# Sequence changes in a minibinder against 4a-hydroxytetrahydrobiopterin dehydratase

The target is 4a-hydroxytetrahydrobiopterin dehydratase from Brevundimonas.

Target sequence: MVQPIPPSDIADAVAALEHWRYDPERRAIHRSLVFPGFVQALAAMVEIGFAAERANHHPEWFNVYDRLDIWLTTHDADGLSEKDLDLARSVDRLVAGRLATA

Starting binder sequence: SERREELVRRVVRKVKEKAEEVVRRIRERLGIDDDRDIEVEFEIDPRSPAYRAFFEKGKPLAIPLKLRYRKRGEEKEEEEVVFIEVDRRDR

Predicted structure:
């Protein structure tokens, strides 16, 4: 059974993630990624898919063109668990240096 | 492992190449000049057993691309799904 992050710890846990924000409606952490083009977004989604399979933990996401919105949550915990934080860090490492620059 | 990571990088490179080719062919077929006249949406289920089957059983990884576009001068939007496929054995 996956242990939920206690509600009192959520703010600190999410604050440690520079690029992720808490979404209370989904009880999830969220990041919006903008890539240089749709091919780069597709490539990233494939890589994240492999990382999710390796971790046995999977994101919810939405993609249009060069944008990918990712939500991480743990249904068994009805909210956040350490698996969400770990996968968030993996996503951050995978996309580092690959996003569109303003 | 290092071998798995190399395989993933190779797969990702092939996915990029095939996706670019698909869109290029559609643009040529339909006479579409602007990249933004084709909206591309990917149907990737991160929970799909296809990822494990790719690594463990050598099954191809197939990715559906949902394309929405309008021909130049037309208001009707059309949709089609095109599959790109990457085989583990591809170099």
């Amino acid at each position: 059974m996956v242990q939920p992050i206690p509600p009192s710890d959520i703010a600190d846990a999410v604050a440690a993630l520079e690029h992720w924000r808490y979404d209370p409606e989904r009880r999830a952490i969220h990041r919006s990624l903008v890539f240089p083009g749709f091919v780069q977004a597709l490539a990233a989604m494939v890589e994240i898919g492999f990382a999710a399979e390796r971790a046995n933990h999977h994101p919810e996401w939405f993609n249009v063109y060069d944008r990918l919105d990712i939500w991480l949550t743990t249904h068994d915990a009805d909210g956040l668990s350490e698996k969400d934080l770990d996968l968030a860090r993996s996503v951050d490492r995978l996309v580092a240096g690959r996003l569109a620059t303003a | 492992s290092e071998r798995r990571e190399e395989l993933v990088r190779r797969v990702v490179r092939k996915v990029k190449e095939k996706a670019e080719e698909v869109v290029r062919r559609i643009r040529e077929r339909l006479g579409i000049d602007d990249d933004r006249d084709i909206e591309v949406e990917f149907e990737i289920d991160p929970r799909s057993p296809a990822y494990r089957a790719f690594f463990e059983k050598g099954k191809p990884l197939a990715i559906p691309l949902k394309l929405r576009y309008r021909k130049r001068g037309e208001e009707k939007e059309e949709e089609e799904v095109v599959f790109i496929e990457v085989d583990r054995r591809d170099r």

All structures and binding effects described here are predicted by computation, and none is measured in the laboratory.

1. Following I63→L, predicted affinity is maintained relative to the starting design, which remains the parent sequence. In the binder's second strand, I63 only grazes target L42 and V46, and leucine still brushes V46. This marginal site appears to accept either isomer.

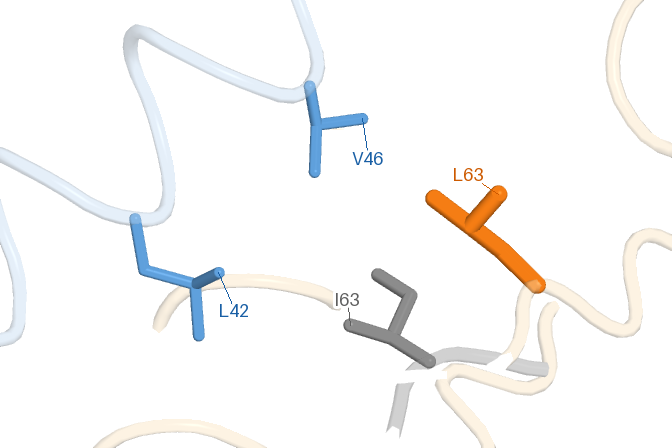
I63→L beside target L42 and V46, with the old side chain in gray, the new one in orange and target residues in blue. In every panel, a dashed line is a polar contact in that particular model; the text counts only contacts that most of the models share.

2. With P46→N and Y51→Q, predicted binding drops sharply, and the parent sequence is kept. Binder loop residue P46 rests against target H58, P59 and W61, while Y51, in the second helix, covers target G49, F50 and E53. The mutant cannot be placed reliably. Polar amides may replace these rings poorly, though the two effects cannot be separated.

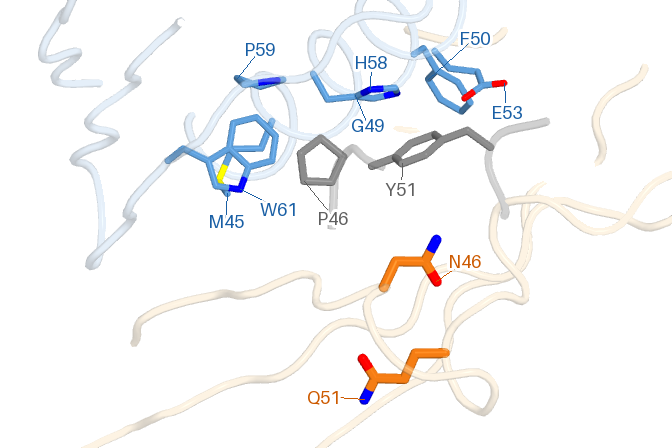
P46→N and Y51→Q overlaid on the parent pose, near target F50, E53, H58 and W61.

3. Relative to the parent sequence, E20→S with Y51→N is predicted to strongly disfavor complex formation, and both are discarded. Binder E20, in the first helix, originally touches target V39, and the mutant has no dependable binding geometry. This second loss with an amide at binder position 51 suggests that the ring matters, without isolating it.

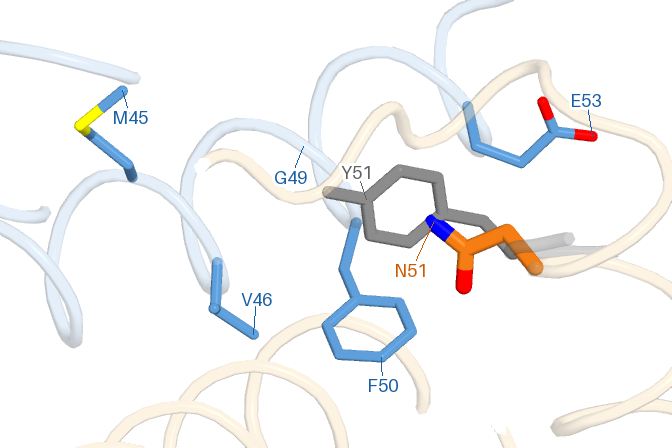
Y51→N overlaid on the parent pose, near target G49, F50 and E53.

4. Predicted affinity holds after R47→E, and the parent sequence stands. The binder's loop arginine lies against target H58, whereas glutamate finds no lasting partner. That contact seems dispensable in this mutant, even with the charge reversed.

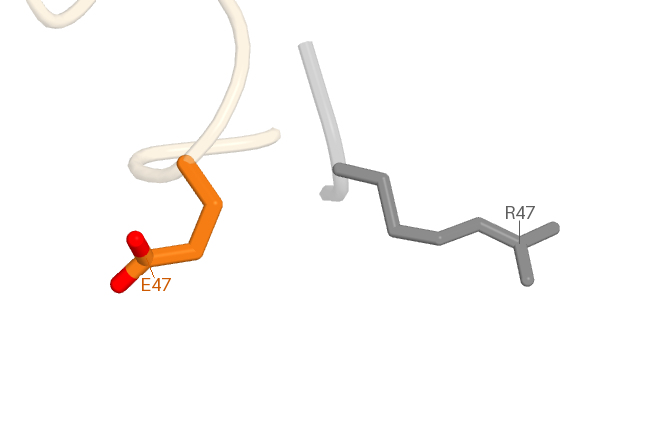
R47→E with the parent overlaid on the mutant pose, and no target residue near enough to draw.

5. With V40→N and P46→V, modelled binding stays put, and neither is retained. In the binder's first strand, N40 touches target Y65 but lacks valine's backbone hydrogen bond to it and its contact with target F38. Of the proline's partners, binder V46 keeps only target W61. Proline is therefore apparently not essential here.

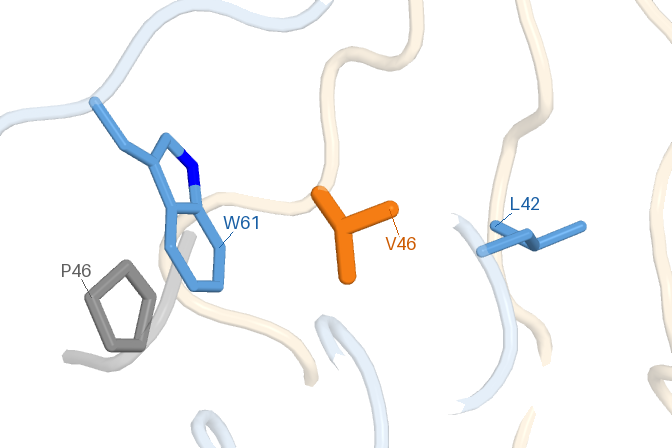
P46→V near target L42 and W61, with the parent overlaid on the mutant pose.

6. The pair I44→D and R52→H is expected to greatly hinder complex formation and is dropped. Binder loop residue I44 nestles against target M45 and W61, and R52, in the second helix, forms a salt bridge with target E53. No convincing complex emerges for the mutant. Burying a carboxylate among nonpolar side chains is a plausible cause, although histidine may contribute.

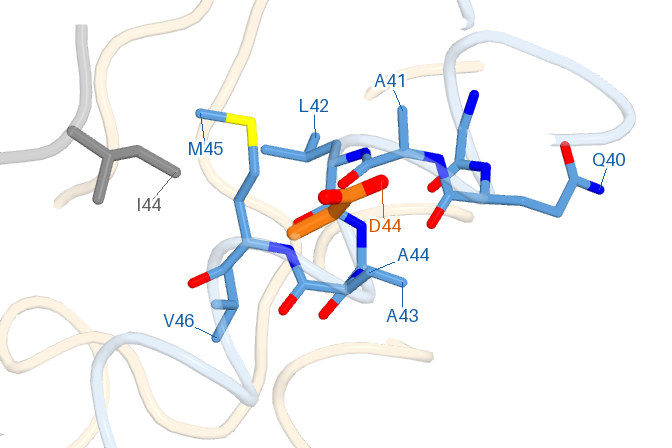
I44→D overlaid on the parent pose, beside the target stretch from V39 to V46.

7. Computed affinity is unchanged by F42→L, so the parent sequence remains. The binder's loop phenylalanine contacts target F38, A41, L42, M45 and N63. Leucine gives up A41 and M45 but keeps the rest, along with a backbone hydrogen bond to target N63. New contacts, including a hydrogen bond from binder D35 to target Y65, may offset the loss.

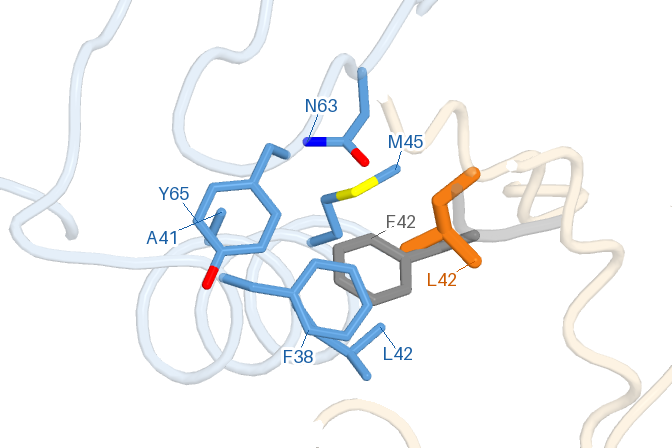
F42→L among target F38, A41, L42, M45 and N63.

8. With A19→L, predicted binding falls steeply, and alanine is kept. Binder A19, in the first helix, sits just within reach of target F38, V39 and L42, and the mutant's placement becomes uncertain. The surroundings are hydrophobic, but there is probably too little room for leucine.

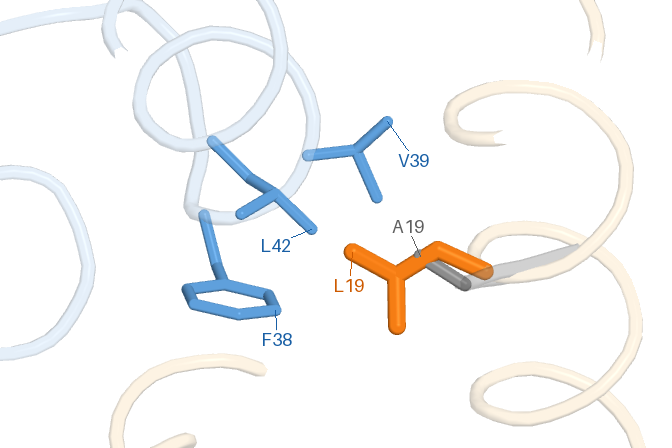
A19→L beside target F38, V39 and L42.

9. Together, R36→Y and V40→L seem to disfavor the modelled complex and are set aside. Binder loop residue R36 originally skims target Y65, while binder V40 contacts target F38 and hydrogen bonds to the Y65 backbone. The mutant docks differently, with neither new residue steadily engaged, and either change could be responsible.

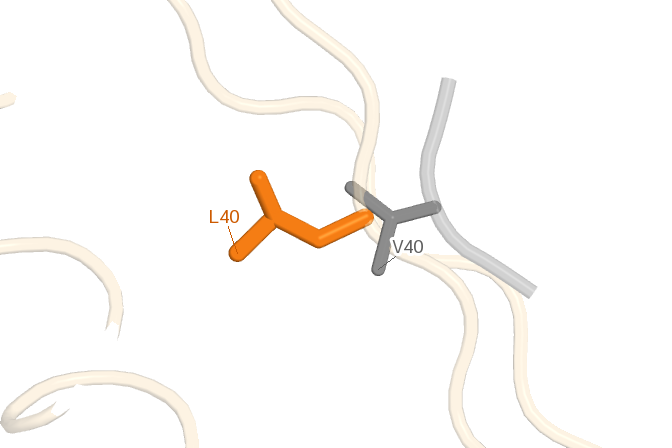
V40→L with the parent overlaid on the mutant pose, and no target residue within drawing range.

10. Predicted affinity decreases greatly after P46→E and L61→E, and neither is carried forward. Binder L61, in the second strand, is one of several nonpolar residues around target F50, and the mutant finds no well-defined pose. Since valine is tolerated at binder position 46 in mutant 5, charge at one or both packing sites is a likelier cause than losing proline.

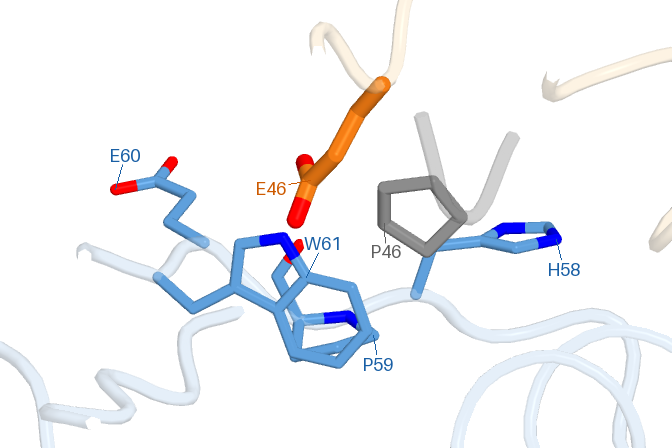
P46→E overlaid on the parent pose, near target H58, P59, E60 and W61.

11. With R52→Q and I63→L, computed binding stays level, leaving the parent sequence in place. Glutamine loses the salt bridge and only brushes target E53, while binder L63 again grazes target V46. As I63→L alone is neutral, the salt bridge appears to contribute little.

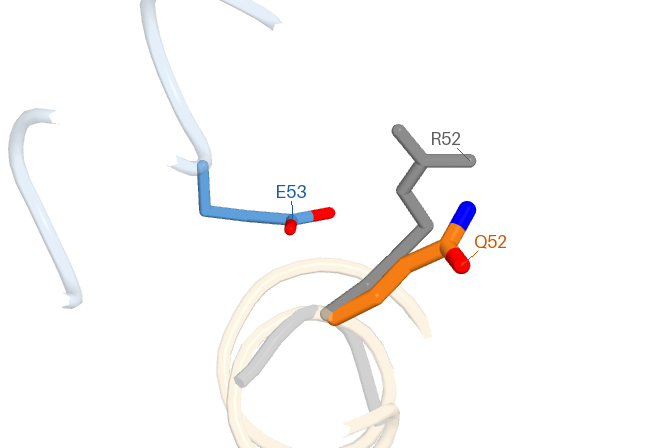
R52→Q beside target E53.

12. The changes Y51→F and I84→V are predicted to leave complex formation unaffected and are not adopted. Binder I84, in the third strand, originally has slight contact with target L42. The mutant takes a different pose in which neither new residue steadily meets the target, so it says little about how phenylalanine fits the tyrosine's site.

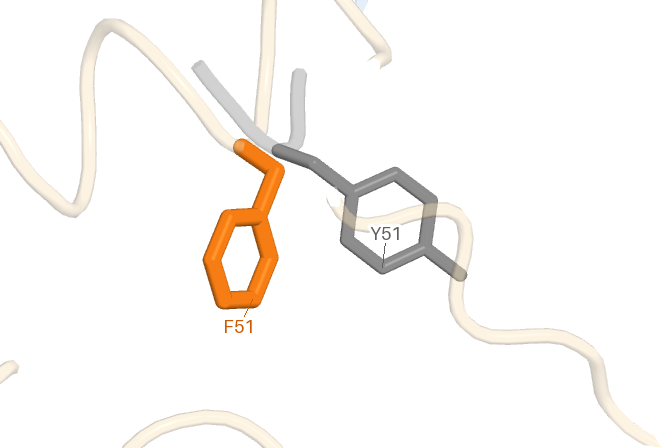
Y51→F with the parent overlaid on the mutant pose, and no target residue close enough to show.

13. Expected affinity decreases following L65→A, and leucine is retained. Binder L65, in the second strand, leans on target L42, and the shortened mutant cannot be positioned with confidence. A methyl group is probably too small to maintain this hydrophobic contact.

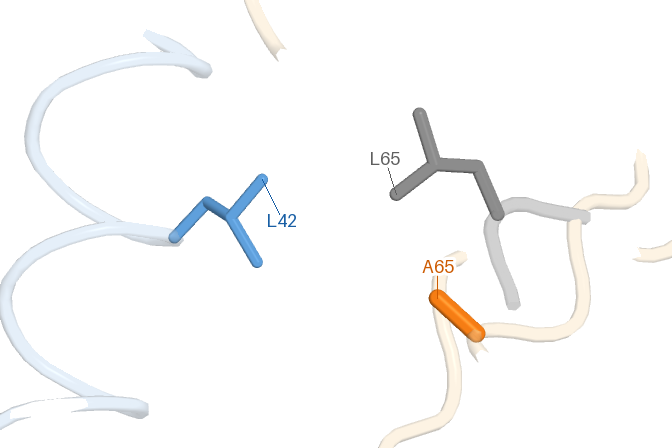
L65→A beside target L42.

14. With D34→R and F42→V, predicted binding goes up, and this mutant becomes the parent sequence. Binder loop position 34 has no persistent target contact before or after. Valine covers less than phenylalanine but keeps target F38 and the backbone hydrogen bond to target N63. Elsewhere, binder R4 gains contact with target R54, and binder A19 settles against target V39 and L42. The contacts do not reveal which change brings the gain.

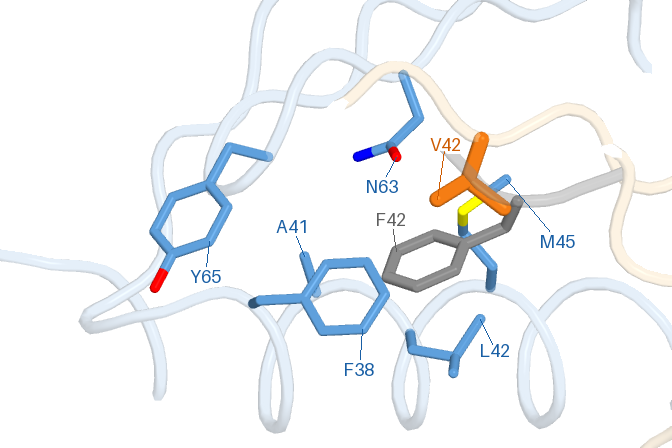
F42→V among target F38, A41, L42, M45 and N63.

15. Relative to the new parent sequence, R47→N is predicted to strongly disfavor complex formation and is rejected. The arginine that meets target H58 is removed, and no reliable arrangement is found. Glutamate gives up the same contact harmlessly in the earlier parent, so that contact alone does not explain the result.

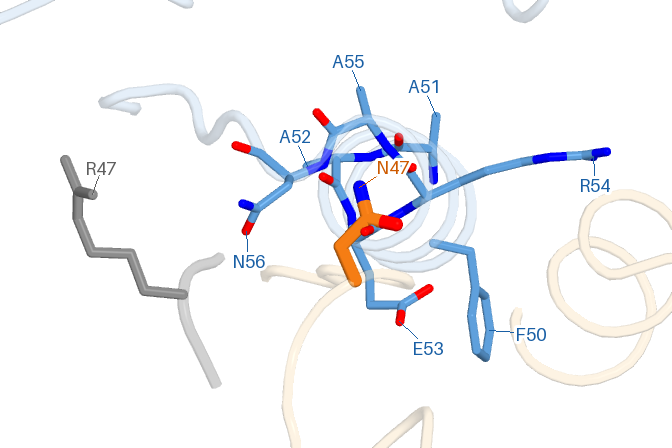
R47→N overlaid on the parent pose, with the target stretch from F50 to N56.

16. Modelled affinity decreases sharply after F55→M, and phenylalanine stays. Both side chains reach target F50 from the binder's second helix, but binder A19, E41 and I44 lose contact with target L42, V64 and M45, respectively. A rigid aromatic ring may seat the binder better than flexible methionine does.

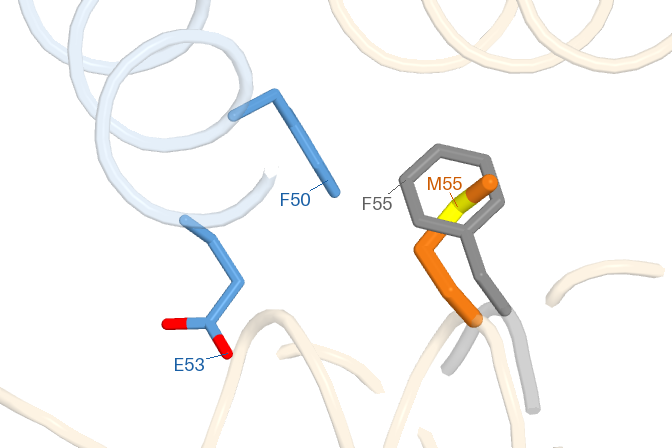
F55→M beside target F50 and E53.

17. With Y51→F and R52→A, computed binding rises, and both enter the parent sequence. Binder F51 keeps the tyrosine's contacts with target G49, F50 and E53, and binder A52 touches E53 without a salt bridge. Binder V42 also engages target L42 and M45 more consistently. The ring seems sufficient without its hydroxyl, although neither change can be credited alone.

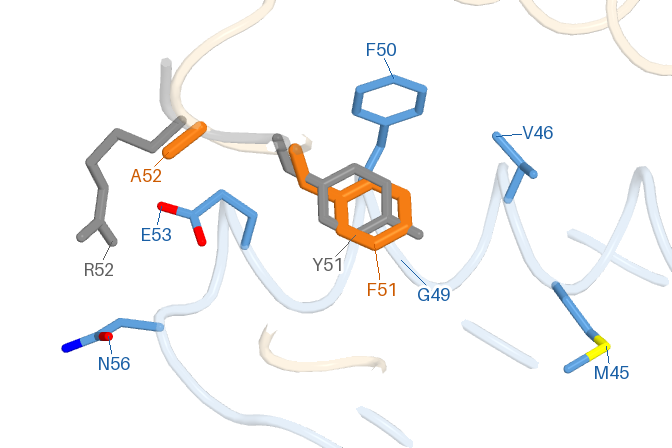
Y51→F and R52→A near target V46, G49, F50 and E53.

18. The reversion V42→F is predicted to favor complex formation and is kept. The ring adds target A41 to the valine's contacts with target F38, L42, M45 and N63. Backbone hydrogen bonds to target N63 and Y65 are lost, so fuller hydrophobic packing may outweigh them. This also cautions against crediting valine for the gain in mutant 14, although the surrounding sequence differs.

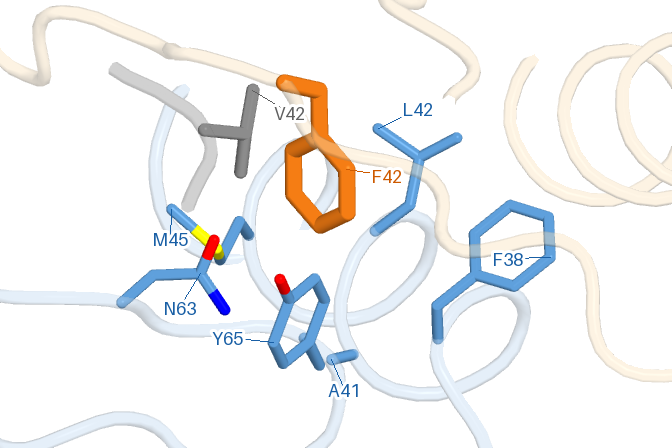
V42→F among target F38, A41, L42, M45 and N63.

The best design overall is mutant 18, which carries D34→R, Y51→F and R52→A and is predicted to bind far better than the starting design, with a confidently modelled interface.

Final binder sequence: SERREELVRRVVRKVKEKAEEVVRRIRERLGIDRDRDIEVEFEIDPRSPAFAAFFEKGKPLAIPLKLRYRKRGEEKEEEEVVFIEVDRRDR

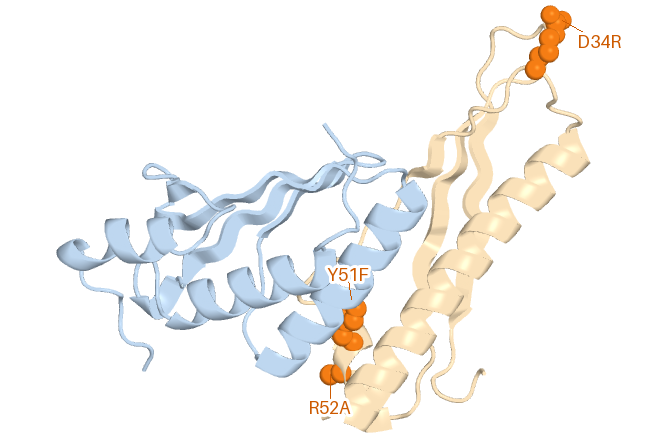
The final complex, with the target in pale blue, the binder in pale orange and side chains that differ from the start as orange spheres.

The predictions favor a binder that covers two largely hydrophobic regions of this target. Around target F50, they favor aromatic rings at binder positions 51 and 55, accompanied by binder V8, V11, F54 and L61. Across target F38, L42, M45 and W61, they favor phenylalanine at binder position 42 in the final context, bulky aliphatic residues at 44 and 65, and a small residue at 19. The salt bridge from binder position 52 to target E53 appears optional, and any benefit of binder R34 remains unexplained.

The predictions argue against enlarging binder A19, trimming L65, or placing methionine at 55 or asparagine at 47. On the weaker evidence of paired changes, they also discourage amides at binder position 51 and acidic residues at 44, 46 and 61.